# Nanobody recognition of a PurE domain-containing protein

The target is a PurE domain-containing protein from Cyanobacteriota.

Target sequence: MSEARLDFQRRQRLGMVEAIWGQHKTADQIIAILRRFQDADELALVTRVQPSKAAEVIAEVDGALHHPESACLSFGALPAPLPIGAGVAIVSGGSSDRVVVAEASLALRCHGIPVDEVMDVGVAGLHRLMDALPRLRSARVLIACAGMEGALPTVLAGLVPQPVIAVPVSVGYGVSEGGRAALDGMLASCAPGLMVVNIDNGYGAAMAALRILRGDLEKLLDP

Starting nanobody, numbered sequentially along the chain: QVQLVESGGGVVQPGRSLRLSCAASGFTNRINVQGWYRQAPGKQRELVAYILNGYGIIRYADSVKGRFTISRDNSKNTMYLQMNSLKPEDTAVYYCARRTLLKDWNYYWGQGTQVTVSS

A model of the two together, with the target as the first chain:
């Protein structure tokens, strides 16, 4: 039985490191997949890996690194940041969003994209968001992670002209638990041009940002 | 110590094909611009094809579009240029080049390989 349909040509075709979804795979399945990446000399990213599973994998695969803040594994050397100037800012109001922020950040760093993580600037502390605006305006793309009612991306999209990608976060309580309230708030947003990805999809937000940055990447081809 | 070594050049008749290879060693950054340049006698070095490795971004000079294909084999750290439907005006020394971040975002060059297309 094939463990996964691996598309090593995805990197050449789309410019994307495939995210291996680790949540429902055994450590042995992940090890087998990473050894195929080792044989191909390709960079790998595994998402949603529990700490004990990650420990088993890194014990067996030289070159695998555990990223506990994002619940990810990486395999292979991460590239140096590209000389494309400012890259992506990832904006979040609270520590409950940290796993999603860290997943998006790692996915971008696997592609050499400069990342600025701007934490603790949610709408409940609006002065902190306002103080952060110069940092946010320097980035080419913004990823805004929000739980609860999901207001941060809408507020941010009203304050800055850059593309804003909203990520609903599942951590919350009451009607906000599971991220549906945040998702609905983001989809209902009155801010024109706000983009929304699935709940907790930090990798998906990172890939959307990468697609927006393709023109900046193409400039690396110019002398 | 970084190095680029071209191979696969030669003498061919018009309409035939050649495949150039560029073996790289000593480069550690997976993200880089790789390309082929050529220089005919008495002319300036000109771009043939670029690839931004890792992103699927490829460009060709207008004079070679549809005839030449650039590709990579990451496992061998080797870049290729498939040259089909060769014309006498393709006669040149072909250089592989890599632009990558070691200290700065710099070009590194191979020694070149001769391609001669003669009727």

All structures and binding effects here are computed predictions, not measurements.

## CDR2 and its neighbours in CDR1

The first design makes the nanobody edits Tyr55Phe+Lys103Asp, and predicted binding moves sharply upward from the start. In CDR2, Tyr55 lies against target Gly15, Leu82, His111, Leu210 and Leu217 and hydrogen-bonds to the His111 backbone. Phenylalanine gives up that bond and the Gly15 contact but keeps the rest. Position 103, in CDR3, has no stable partner before or after. Elsewhere, binder Arg99 gains a hydrogen bond to the backbone of target Leu220, while binder Val33 loses touch with that leucine.

A leucine-rich pocket may prefer a ring with no hydroxyl to bury, although the charge reversal at 103 could also contribute. This design becomes the baseline.

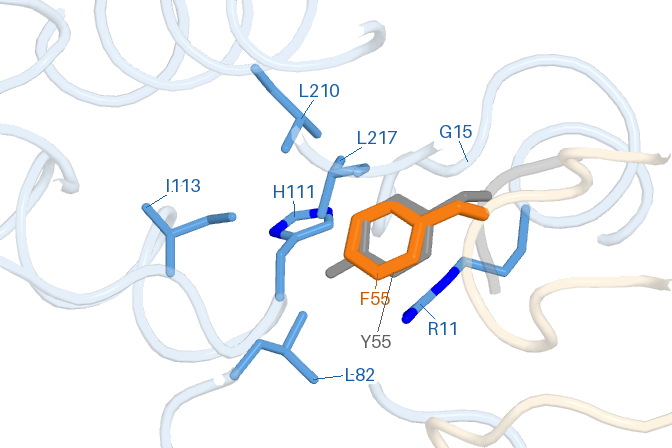
Tyr55Phe among target Leu82, His111, Leu210 and Leu217, with the old side chain gray, the new one orange and target residues blue. Dashes in these pictures mark polar contacts in a single prediction; some don't hold up in repeat predictions, and the text doesn't count them.

Checked computationally, Arg30Ser+Phe55Tyr looks like a major downgrade from the baseline. In CDR1, Arg30 forms a salt bridge with target Asp41 and hydrogen-bonds to its backbone, whereas the short, neutral serine holds no lasting contact. Tyr55 recovers its bond to target His111 and adds a backbone bond to Arg214, but loses Leu210. Binder Ile31 also parts from target His111. The missing charge pair is a plausible cost, though the edits cannot be separated. Neither is kept.

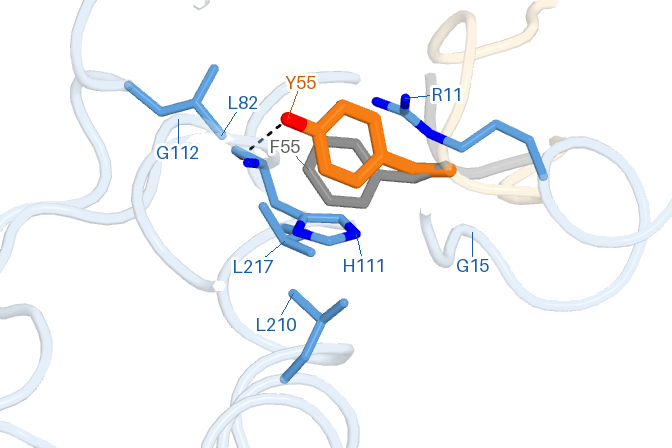
Phe55Tyr beside target Leu82, His111, Leu210 and Leu217.

For Gly54Asn+Phe55Tyr, predicted affinity is far lower than the baseline's, and both edits are dropped. The backbone of binder Gly54 hydrogen-bonds to target Arg11, next to the pocket-filling Phe55. Glycine may permit a loop shape that a side chain disturbs, but the variant cannot be placed reliably on the target, and the tyrosine may share the blame.

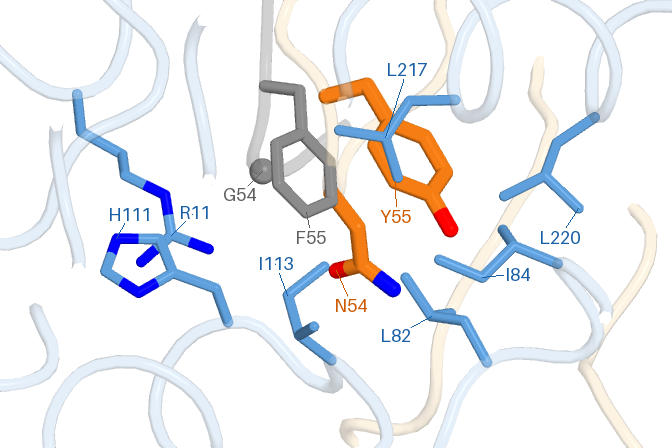
Gly54Asn+Phe55Tyr laid onto the baseline pose, near target Arg11, Leu82 and His111.

The thing to know about Arg30Tyr+Leu52Ile is that it greatly weakens the modelled interaction. Tyrosine lacks the charge that pairs Arg30 with target Asp41. Isoleucine branches closer to the backbone than CDR2's Leu52, which could spoil the fit against target Leu217, Leu220 and Leu221. No dependable complex emerges to test either idea, and the baseline stands.

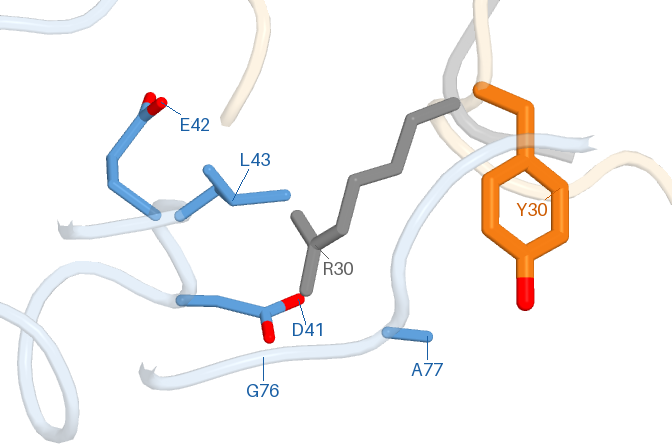
Arg30Tyr beside target Asp41, Glu42 and Leu43.

## The isoleucines of CDR1 and CDR2

For Ile31Leu+Ile57Arg, the prediction is much weaker binding than the baseline's. Binder Ile31 rests on target Pro79, Leu82 and His111, while binder Ile57 lies along a target helix at Arg214, Leu217 and Glu218. Leucine alters the first contact's shape, and arginine would bring charge close to target Arg214. The new contacts are uncertain, and the pair is set aside.

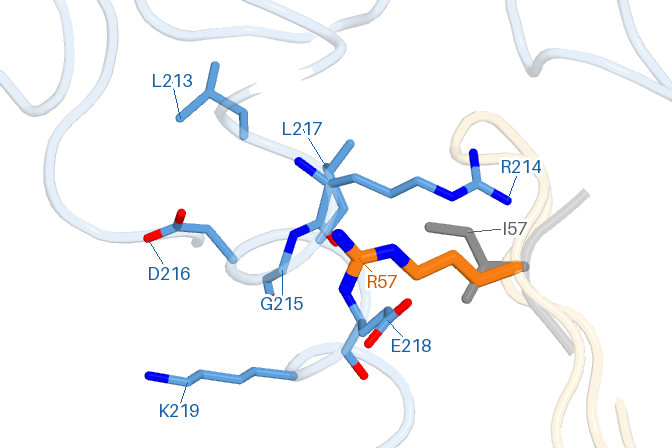
Ile57Arg overlaid on the baseline pose, by target Arg214, Leu217 and Glu218.

Ile31Thr+Ile57Thr is classed by the computation as strongly affinity-lowering and is not retained. Threonine preserves isoleucine's branching but is smaller and more polar, so it would cover the same target patches less fully. This design also lacks a trustworthy pose. Together, the two designs suggest that at least one position depends on isoleucine's particular nonpolar shape.

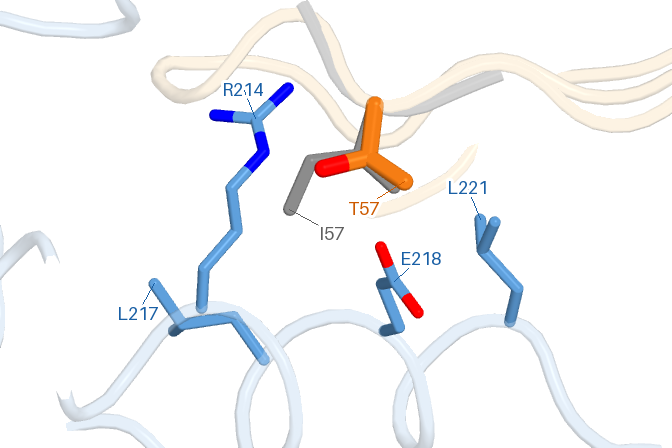
Ile57Thr superimposed on the baseline pose, near target Arg214, Leu217, Glu218 and Leu221.

## CDR3 and the target's C-terminal end

With Phe55Thr+Arg99Gly, predicted binding heads steeply downward, leaving the baseline in place. Threonine is probably too small to span target Leu82, His111, Leu210 and Leu217 as the ring does. Glycine removes the CDR3 side chain that reaches the backbone of target Leu220 and Asp222. Either loss could matter, and the model settles on no clear arrangement.

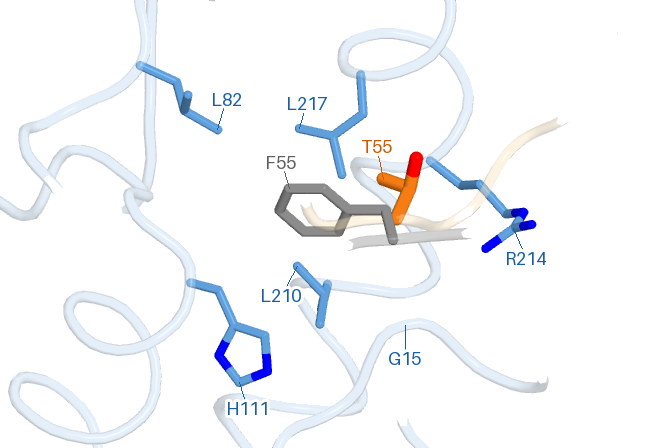
Phe55Thr laid onto the baseline pose, among target Leu82, His111, Leu210 and Leu217.

Examined in silico, Leu101Ile+Tyr107Ala appears to be a large step down and is discarded. In CDR3, Leu101 only grazes target Pro83, whereas isoleucine sits against it. Position 107 has no persistent target contact in either form. Binder Ile31, however, loses target Leu82 and His111. The contacts at the edited positions do not explain the result, so an indirect shift of the loops is possible.

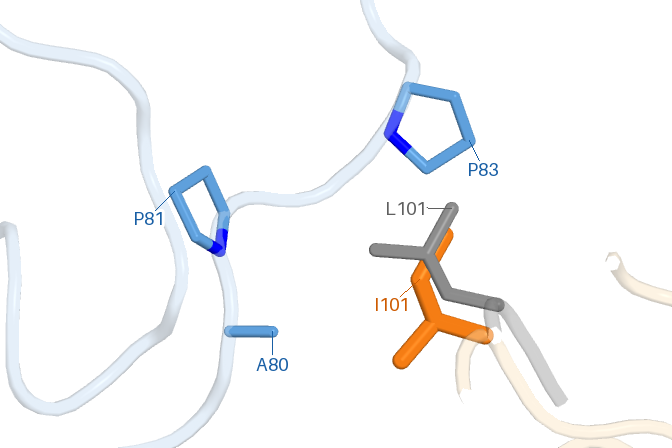
Leu101Ile next to target Ala80, Pro81 and Pro83.

Val33Asn+Tyr50Pro has far lower computed affinity than the baseline and is not adopted. Val33 in CDR1 and Tyr50 in CDR2 both press against target Leu221. Asparagine offers that leucine a polar amide, while proline removes the ring and may distort the binder's strand. These remain inferences, since the variant's placement is unresolved.

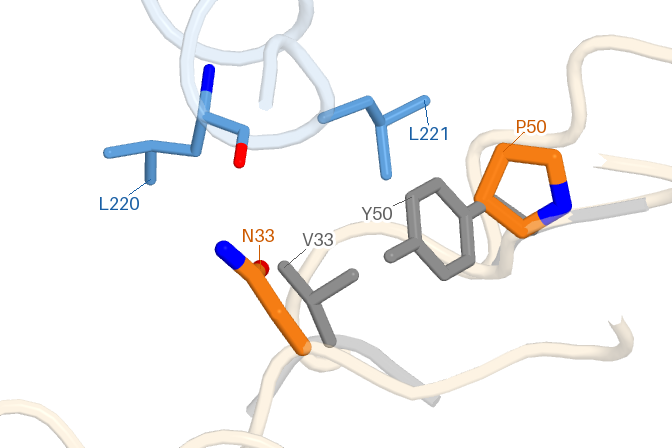
Val33Asn+Tyr50Pro overlaid on the baseline pose, beside target Leu220 and Leu221.

The main point about Trp105Ser is that it strengthens the predicted interaction. In CDR3, Trp105 leans on target Pro83 and Leu220, while serine has no regular partner. Binder Phe55 gains contact with target Gly15, and binder Arg99 loses its bond to target Asp222. The contacts give no clear explanation, though removing a bulky ring may let CDR2 seat better. This design becomes the baseline.

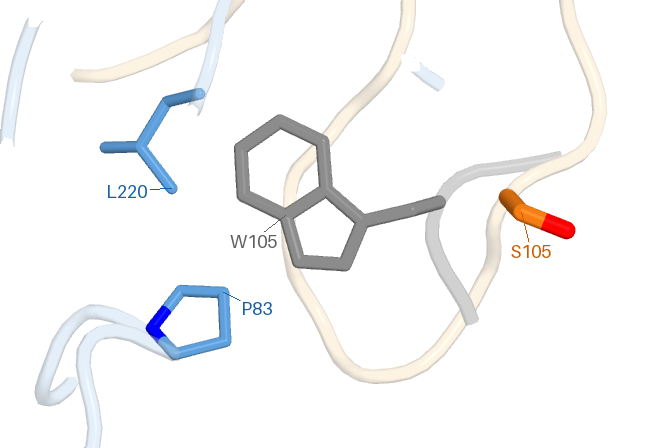
Trp105Ser near target Pro83 and Leu220.

## The hydrophobic pocket and its surroundings

Gly54Arg+Phe55Thr is rated as sharply lowering predicted affinity, so neither edit carries forward. It puts a long, positive side chain where glycine's backbone meets target Arg11, and removes the ring that contacts target Gly15, Leu82, His111 and Leu217. Crowding, repulsion and an underfilled pocket are all possible, with no reliable structure to distinguish them.

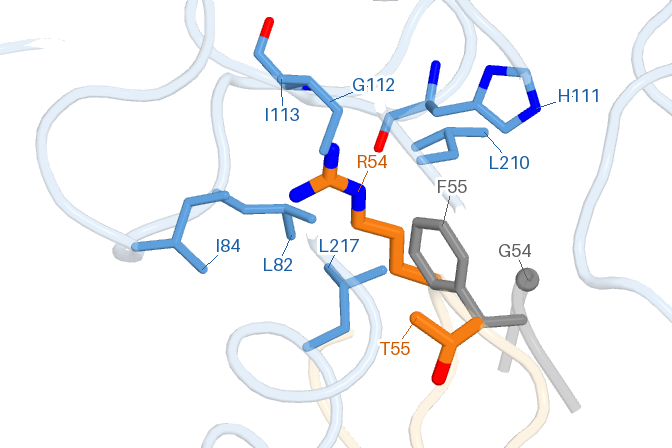
Gly54Arg+Phe55Thr superimposed on the baseline pose, near target Leu82, His111, Leu210 and Leu217.

For Gly56Pro+Arg99Lys, the direction of modelled binding is strongly downward. In CDR2, Gly56 brushes target Gln12 and Arg214, and proline would restrict the loop there. Binder Arg99 now hydrogen-bonds to the backbone of target Leu220 and Leu221 and touches Pro223. Lysine keeps the charge but lacks arginine's broad array of donors. The resulting geometry is undetermined, and the baseline stays.

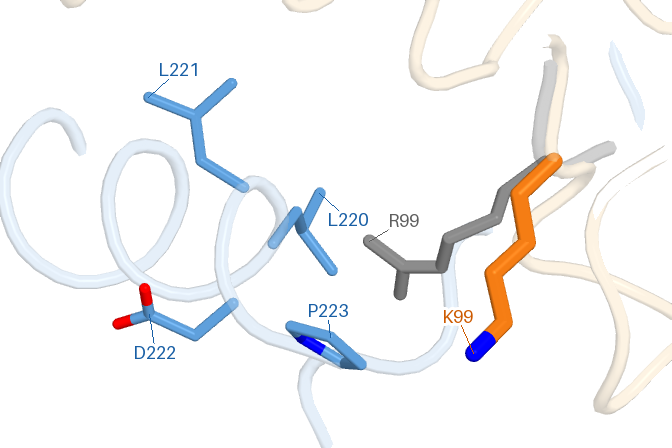
Arg99Lys laid onto the baseline pose, beside target Leu220, Leu221, Asp222 and Pro223.

In the calculation, Arg30Leu+Leu101Tyr looks like a substantial downgrade and is left behind. Leucine cannot form the salt bridge to target Asp41, and tyrosine adds bulk where Leu101 skims target Leu82, Pro83 and Leu220. No convincing pose results. Every replacement of Arg30 fares badly, though always alongside another edit.

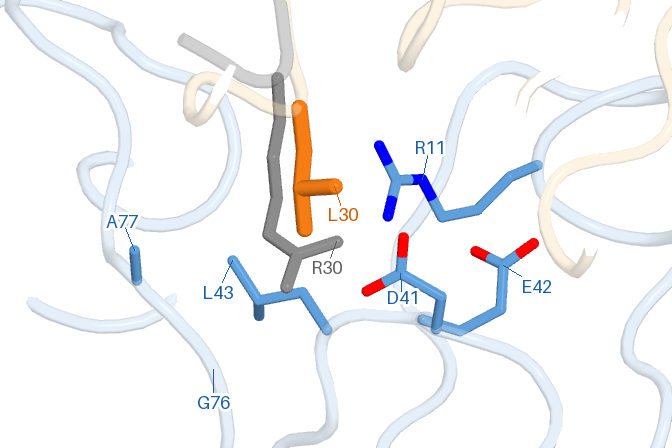
Arg30Leu near target Asp41, Glu42 and Leu43.

The expected affinity of Phe55Met is far below the baseline's, so phenylalanine stays. This single edit isolates the position facing target Gly15, Leu82, His111 and Leu217. Methionine's own contacts cannot be assigned with confidence, but it is also nonpolar, which suggests that the pocket needs a flat, rigid ring as well as hydrophobicity.

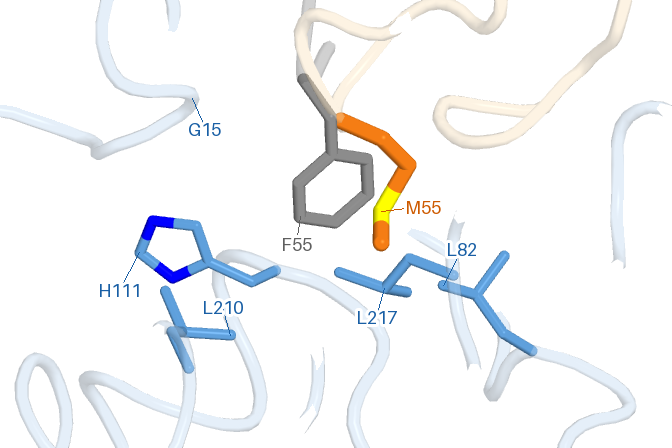
Phe55Met overlaid on the baseline pose, among target Gly15, Leu82, His111 and Leu217.

What matters about Tyr50Lys+Leu101Arg is that it strengthens the computed interaction. Lys50 keeps tyrosine's contact with target Leu221 and adds hydrogen bonds to the backbone of Leu221 and Pro223. Arg101 gives up leucine's glancing contacts, while binder Leu102 and Asp103 come to rest on target Pro83. Lysine's nonpolar stem and charged tip seem suited to the target's chain end, though neither edit is tested alone. Both are kept.

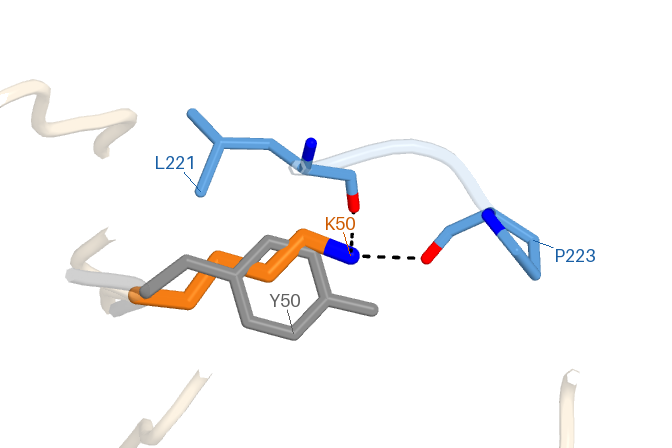
Tyr50Lys beside target Leu221 and Pro223.

## The whole interface

The best design overall carries Tyr50Lys+Tyr55Phe+Leu101Arg+Lys103Asp+Trp105Ser. It is predicted to bind far better than the start, with a confidently modelled interface.

Its sequence: QVQLVESGGGVVQPGRSLRLSCAASGFTNRINVQGWYRQAPGKQRELVAKILNGFGIIRYADSVKGRFTISRDNSKNTMYLQMNSLKPEDTAVYYCARRTRLDDSNYYWGQGTQVTVSS

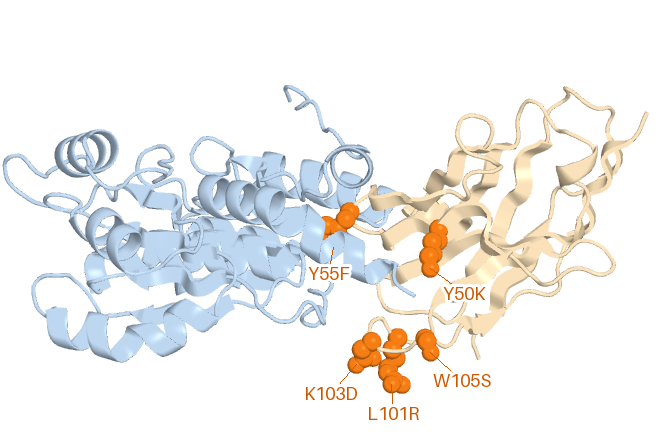
The final complex, with the target pale blue, the binder pale orange and side chains that differ from the start as orange spheres.

The predictions favor a closely fitted nonpolar core. Binder Phe55 sits among target Gly15, Leu82, His111 and Leu217. Around it, binder Ile31 covers target Pro79 and Leu82, and binder Val33, Leu52 and Ile57 meet the target helix bearing Leu217, Leu220 and Leu221.

At the rim, they favor long, positive side chains: binder Arg30 and Arg59 pair with target Asp41 and Asp222 respectively, and binder Lys50 and Arg99 hydrogen-bond to the target's C-terminal backbone. At binder position 105, small serine is preferred to tryptophan.

They disfavor losing the ring at binder position 55. On the less direct evidence of paired edits, they also disfavor adding a hydroxyl to that ring, replacing binder Gly54, Gly56, Arg30 or Arg99, and making the nonpolar core more polar or changing its shape.